# Fitting a nanobody to a molluscan ADF-H domain protein

How does a binder grip a surface where acidic and basic side chains sit beside small nonpolar patches? Covering a charged group displaces its water, a cost that hydrogen bonds and close packing must repay. This is the problem posed by a site on an ADF-H domain-containing protein from Mollusca. All structures and changes in binding described here are computed, not measured.

Target: MASGVAVSDECIRVYDEIKMGHQWLYIIYRVSEDLRTIIVEEKAGHDKTYQDFVARLKQAEAKRQCRYAVFDVRFIQNDVPQERLAFFLWSPDMATIKQKMIYTSSKQALRNKMRGIHAEIQCTEDSDLTMSNILERICSKYT

Starting nanobody: DVQLVESGGGLVQPGGSLRLSCAASESNFSGYIMAWYRQGPGEQRELVAVIFSSGITIYADSVKGRFTISRDNAKNMVYLLMSNLRPEDTAVYYCNRGSDSPWGQGTQVTVSS

Numbering is sequential along each chain, without an antibody scheme. Nanobody CDR2 faces target H22, H46 and the stretch from R74 to E83, while framework residues reach target D79. Each step mutates the best nanobody so far, called the parent sequence.

## CDR2 and the target's strands

Problem: Step 1 combines I58M in CDR2 with D100Y in CDR3. I58 rests against target I76, while D100 has no stable contact. What do methionine and tyrosine change?

Solution: The variant ranks about level, and the parent sequence stays. M58 reaches target R74 as well as I76, to no evident benefit, and Y100 finds no partner.

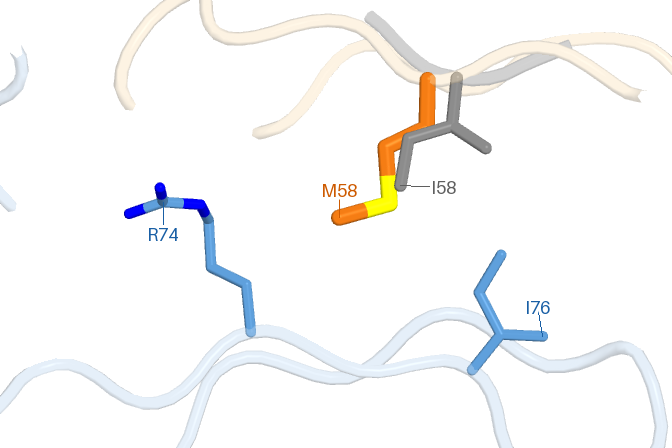
I58M beside target R74 and I76, with the old side chain gray, the new one orange and target residues blue. Dashes in these pictures mark polar contacts in a single prediction; some don't hold up in repeat predictions, and the text doesn't count them.

Problem: Step 2 makes F52D and S53H in CDR2. F52 lies against target R74, P81 and E83; S53 touches target H22 and hydrogen-bonds to E83 through backbone and side chain. How does the pair fare?

Solution: It ranks far worse and cannot be placed reliably. Aspartate may remove aromatic packing while bringing negative charge near target E83, though H53 could contribute.

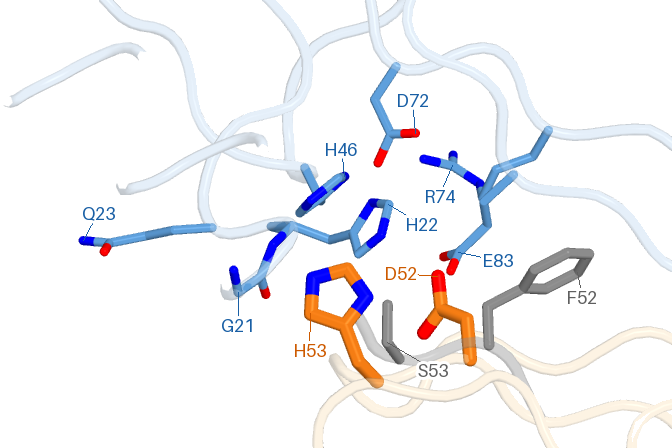
F52D and S53H, overlaid on the parent's pose near target H22, R74 and E83.

Problem: Step 3 pairs S53L with D100R, replacing the hydroxyl bonded to target E83 and reversing an unengaged CDR3 charge. What follows?

Solution: The variant ranks better and becomes the parent sequence. L53 contacts target H22 and E83 and keeps the backbone bond, while nanobody S54 gains a bond to E83. Nanobody L47 loses its backbone bond to target D79, and I58 leaves target I76. Leucine packing or the charge change may outweigh those losses.

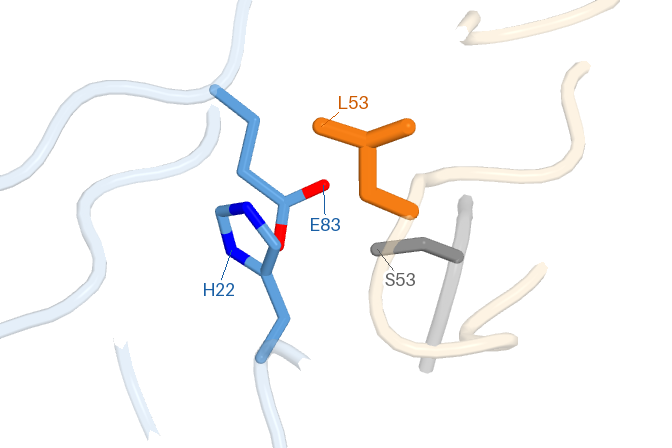
S53L beside target H22 and E83.

Problem: Step 4 introduces N28K, at a CDR1 position without lasting contact, and I56V, shortening a CDR2 side chain against target H46 and R74. Does the ranking move?

Solution: This pair outperforms the parent sequence in silico and is carried forward. V56 keeps both partners, K28 has none, and nanobody I58 regains target I76. The contacts offer no clear explanation.

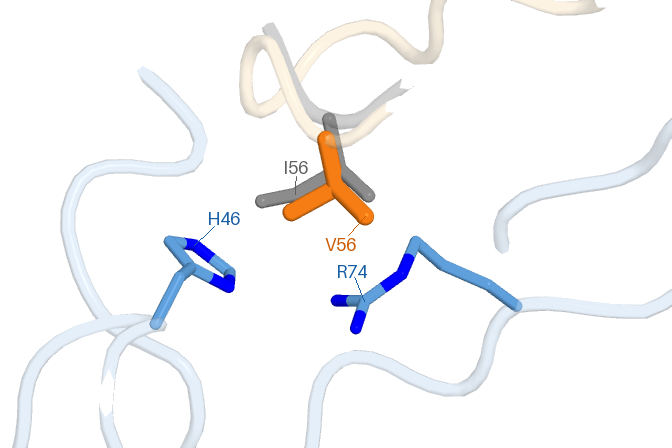
I56V beside target H46 and R74.

## Around target P81 and E83

Problem: Step 5 makes F52Y and L53Y. F52 covers target R74, P81 and E83, while L53 meets target H22 and bonds to E83. What do two tyrosines do?

Solution: They rank far worse. Y52 adds a hydrogen bond to the target F75 backbone and Y53 retains leucine's contacts, but nanobody S54 loses its bond to target E83. The added bulk may disturb the loop's fit.

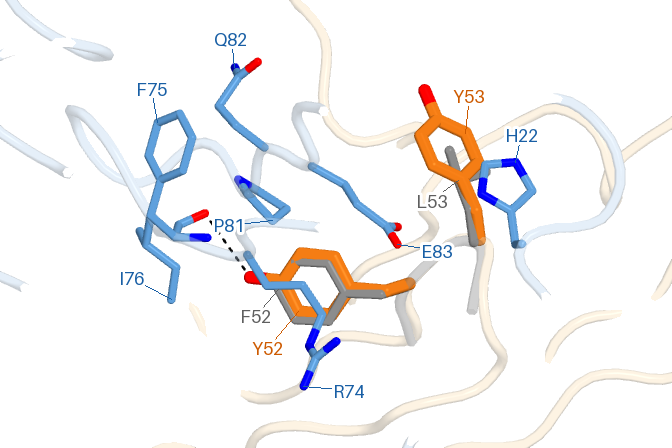
F52Y and L53Y among target H22, R74, F75, P81 and E83.

Problem: Step 6 replaces the same ring with F52R and adds G98D in CDR3, where glycine grazes target V80 and P81. How are these charges received?

Solution: The variant underperforms badly in silico, with no dependable binding arrangement. R52 might be repelled by target R74, but its effect cannot be separated from that of D98.

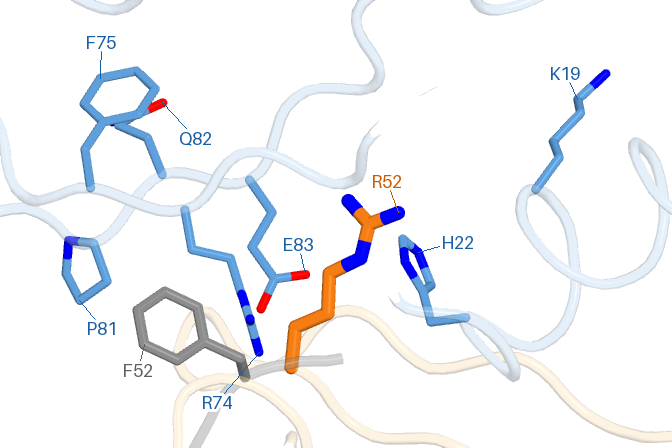
F52R near target R74, P81 and E83.

Problem: Step 7 combines L53E, beside target H22 and E83, with G98R, near target V80 and P81. What comes of this placement of charge?

Solution: It ranks far worse, and its position on the target is uncertain. Repulsion from target E83 is a plausible cause, as is crowding by the arginine.

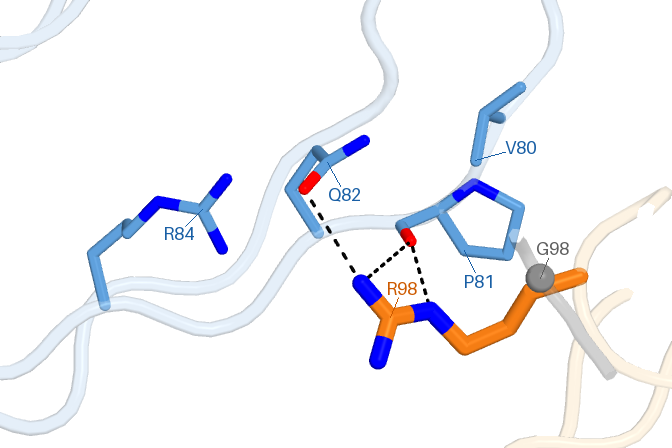
G98R near target V80, P81, Q82 and R84.

Problem: Step 8 makes S54T and V56T. S54 touches target H46 and bonds to E83; V56 lies against target H46 and R74. How much do such small changes matter?

Solution: The ranking is far worse. T54 keeps target H46 but loses the E83 bond, T56 only brushes target R74, and nanobody L53 loses its backbone bond. Branching at 54 and polarity at 56 may both unsettle CDR2.

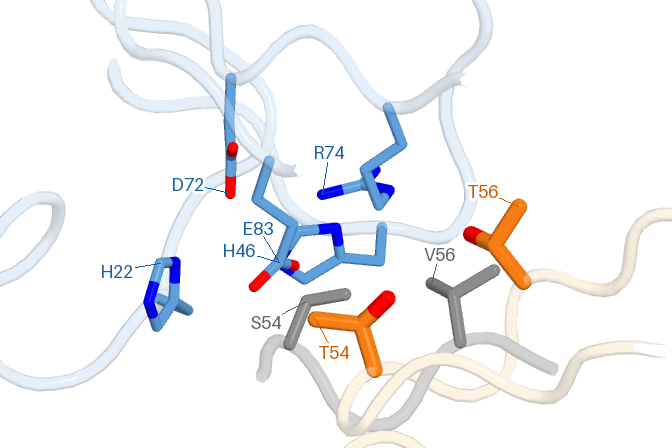
S54T and V56T near target H46, R74 and E83.

Problem: Step 9 pairs I33T in CDR1, where isoleucine covers target P81, Q82 and E83, with L53S, restoring serine beside target H22 and E83. What do the hydroxyls bring?

Solution: The variant ranks far worse. T33 touches target P81 and bonds to E83, and nanobody L47 and R100 gain bonds. However, S53 hardly reaches the target and S54 loses its bond. The new polar contacts apparently cannot replace the earlier fit.

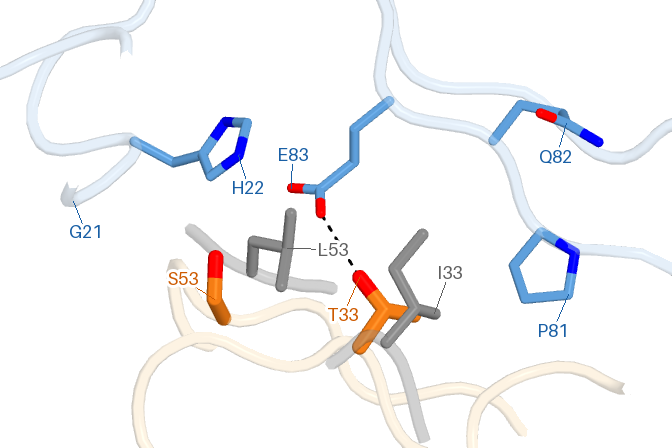
I33T and L53S near target H22, P81, Q82 and E83.

## The rim of the interface

Problem: Step 10 makes I58D, where isoleucine contacts target I76, and S99G, where the CDR3 serine skims target V80. How does this trade turn out?

Solution: It ranks better, giving a new parent sequence. D58 only grazes target I76 and G99 has no stable contact, yet backbone bonds appear from nanobody L47 to target D79 and from nanobody S54 to target E83. The mutations may let neighboring residues settle more favorably.

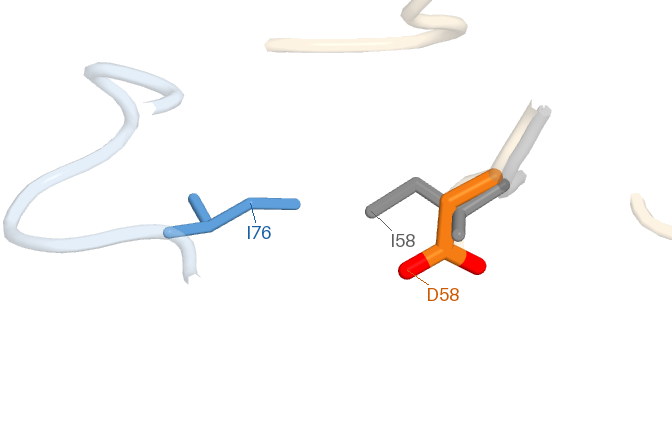
I58D beside target I76.

Problem: Step 11 trims CDR1 with S30G and Y32A. Neither original residue holds a target contact. Does their size matter?

Solution: The ranking is essentially unchanged, so neither mutation is kept. Both positions remain unengaged, which probably explains the tolerance.

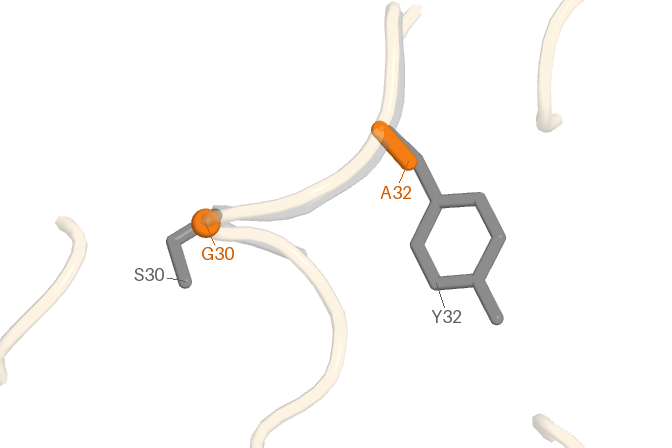
S30G and Y32A, with no target residue close enough to draw.

## The CDR2 tip and its neighbors

Problem: Step 12 combines F52Y with S54W. F52 spans target R74 and P81 through E83; S54 touches target H46 and bonds to E83 through backbone and side chain. What does the extra bulk do?

Solution: The variant underperforms heavily in silico. W54 bonds to the target G21 and H22 backbones, but nanobody positions 53 and 54 lose their bonds to target E83, and Y52 loses target Q82. The new contacts seem a poor substitute.

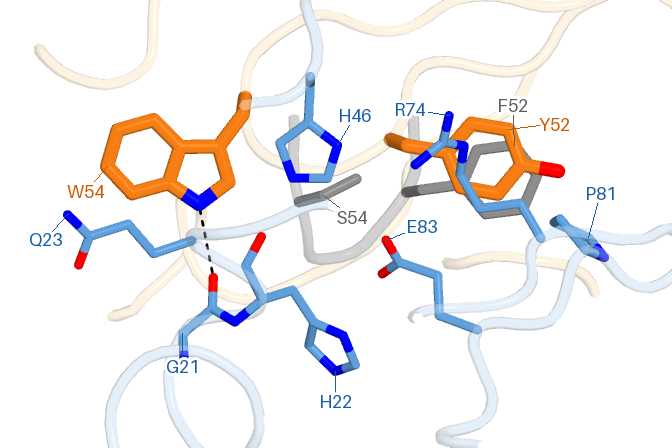
F52Y and S54W among target G21, H22, H46, R74 and E83.

Problem: Step 13 makes I33Y, over target P81 through E83, and S54Y, between target H46 and E83. How do rings fare here?

Solution: They rank far worse, and no trustworthy placement emerges. Either tyrosine could be too large for its space.

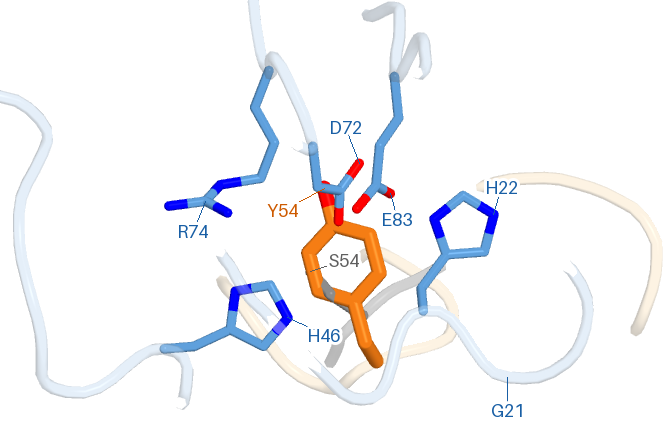
S54Y, overlaid on the parent's pose near target H22, H46 and E83.

Problem: Step 14 joins L53F, at the contact with target H22 and E83, to G98D, at the fringe of target V80 and P81. What results?

Solution: The pair ranks worse. F53 contacts target H22 and E83 with its backbone bond intact, while D98 just brushes target V80. These contacts do not explain the decline.

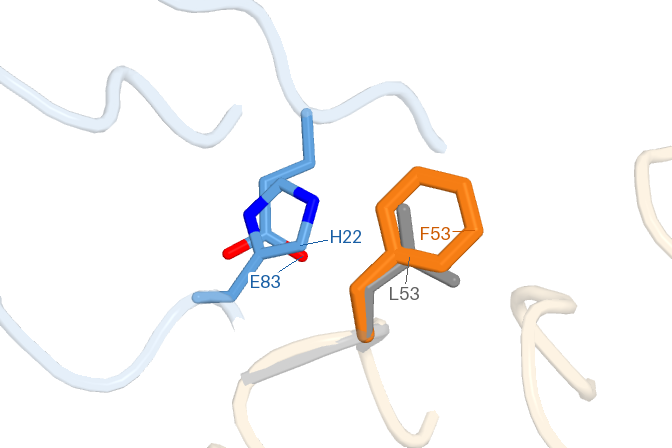
L53F beside target H22 and E83.

Problem: Step 15 makes L53N and V56T, polar replacements of similar size. L53 meets target H22 and E83; V56 meets target H46 and R74. What does polarity change?

Solution: The variant ranks far worse. N53 gains a side-chain bond to target E83 and T56 bonds to target R74, but nanobody S54 no longer bonds to E83. The new bonds may not repay that loss and the cost of shedding water.

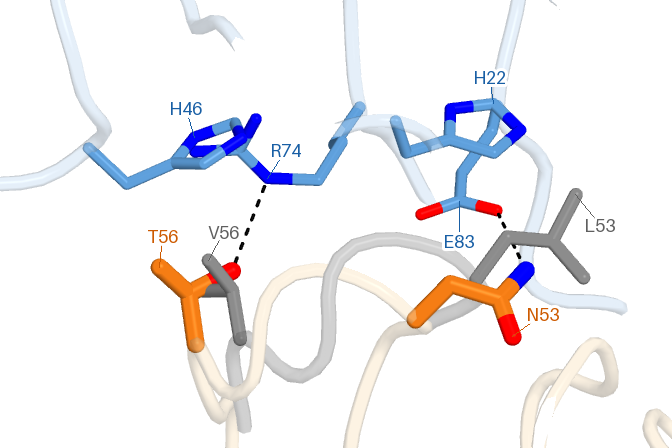
L53N and V56T near target H22, H46, R74 and E83.

Problem: Step 16 enlarges the ring over target R74 and P81 through E83 with F52W, and adds L53E beside target H22 and E83. How does it compare?

Solution: It falls far below the parent sequence in silico. W52 extends to target F75 and I76, and E53 bonds to target H22. However, E53 sits near the like charge of target E83, which loses its bonds from nanobody S54. Repulsion and crowding may both contribute.

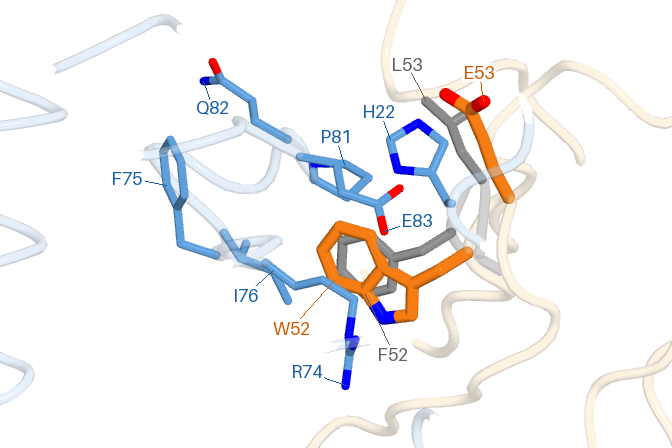
F52W and L53E among target H22, F75, I76 and E83.

Problem: Step 17 makes D58E and G98D. D58 lightly contacts target I76, and G98 skims target V80 and P81. What do these acids do?

Solution: The variant ranks about the same and is not kept. Both contacts stay faint, while nanobody R100 approaches the like charge of target R84. G98D appears tolerable here, suggesting that its partner mutations drive the declines in steps 6 and 14.

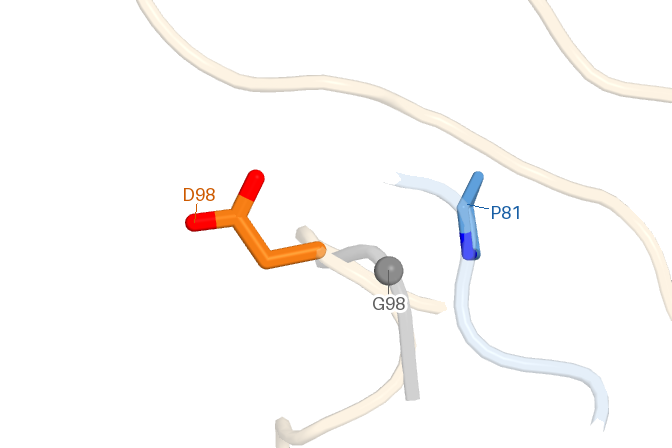
G98D beside target P81.

## The whole interface

The best design comes from step 10 and ranks far better than the start. It carries N28K, S53L, I56V, I58D, S99G and D100R.

Final nanobody: DVQLVESGGGLVQPGGSLRLSCAASESKFSGYIMAWYRQGPGEQRELVAVIFLSGVTDYADSVKGRFTISRDNAKNMVYLLMSNLRPEDTAVYYCNRGGRSPWGQGTQVTVSS

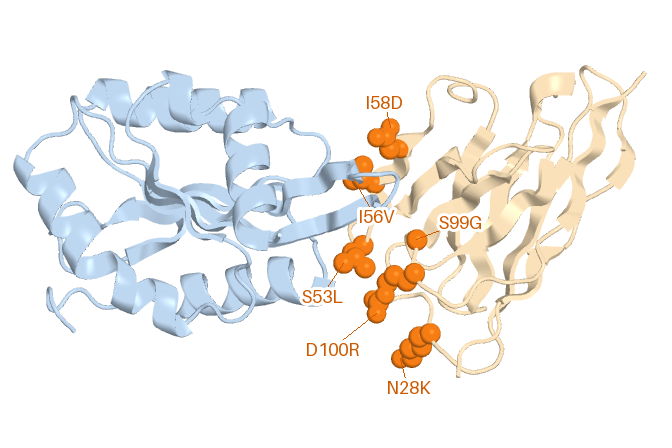
The final complex, with the target pale blue, the nanobody pale orange and side chains that differ from the start as orange spheres.

The predictions favor nonpolar cover for target P81 from nanobody I33, V50 and F52, with the phenylalanine also lying against target R74. Leucine suits position 53 beside target H22, and compact, nonpolar valine suits 56 beside target H46 and R74. Small S54 and the L53 backbone supply hydrogen bonds to target E83, while framework Y37 and L47 hold target D79. Nanobody positions 37, 47 and 50 are untested, and paired mutations leave individual preferences tentative.

Nanobody positions 28, 30, 32, 58, 99 and 100 appear more permissive. The predictions disfavor replacing I33 or F52, placing acids or rings at 53, enlarging S54 and making 56 polar. Above all, they favor preserving the fit around target E83 over adding contacts at its expense.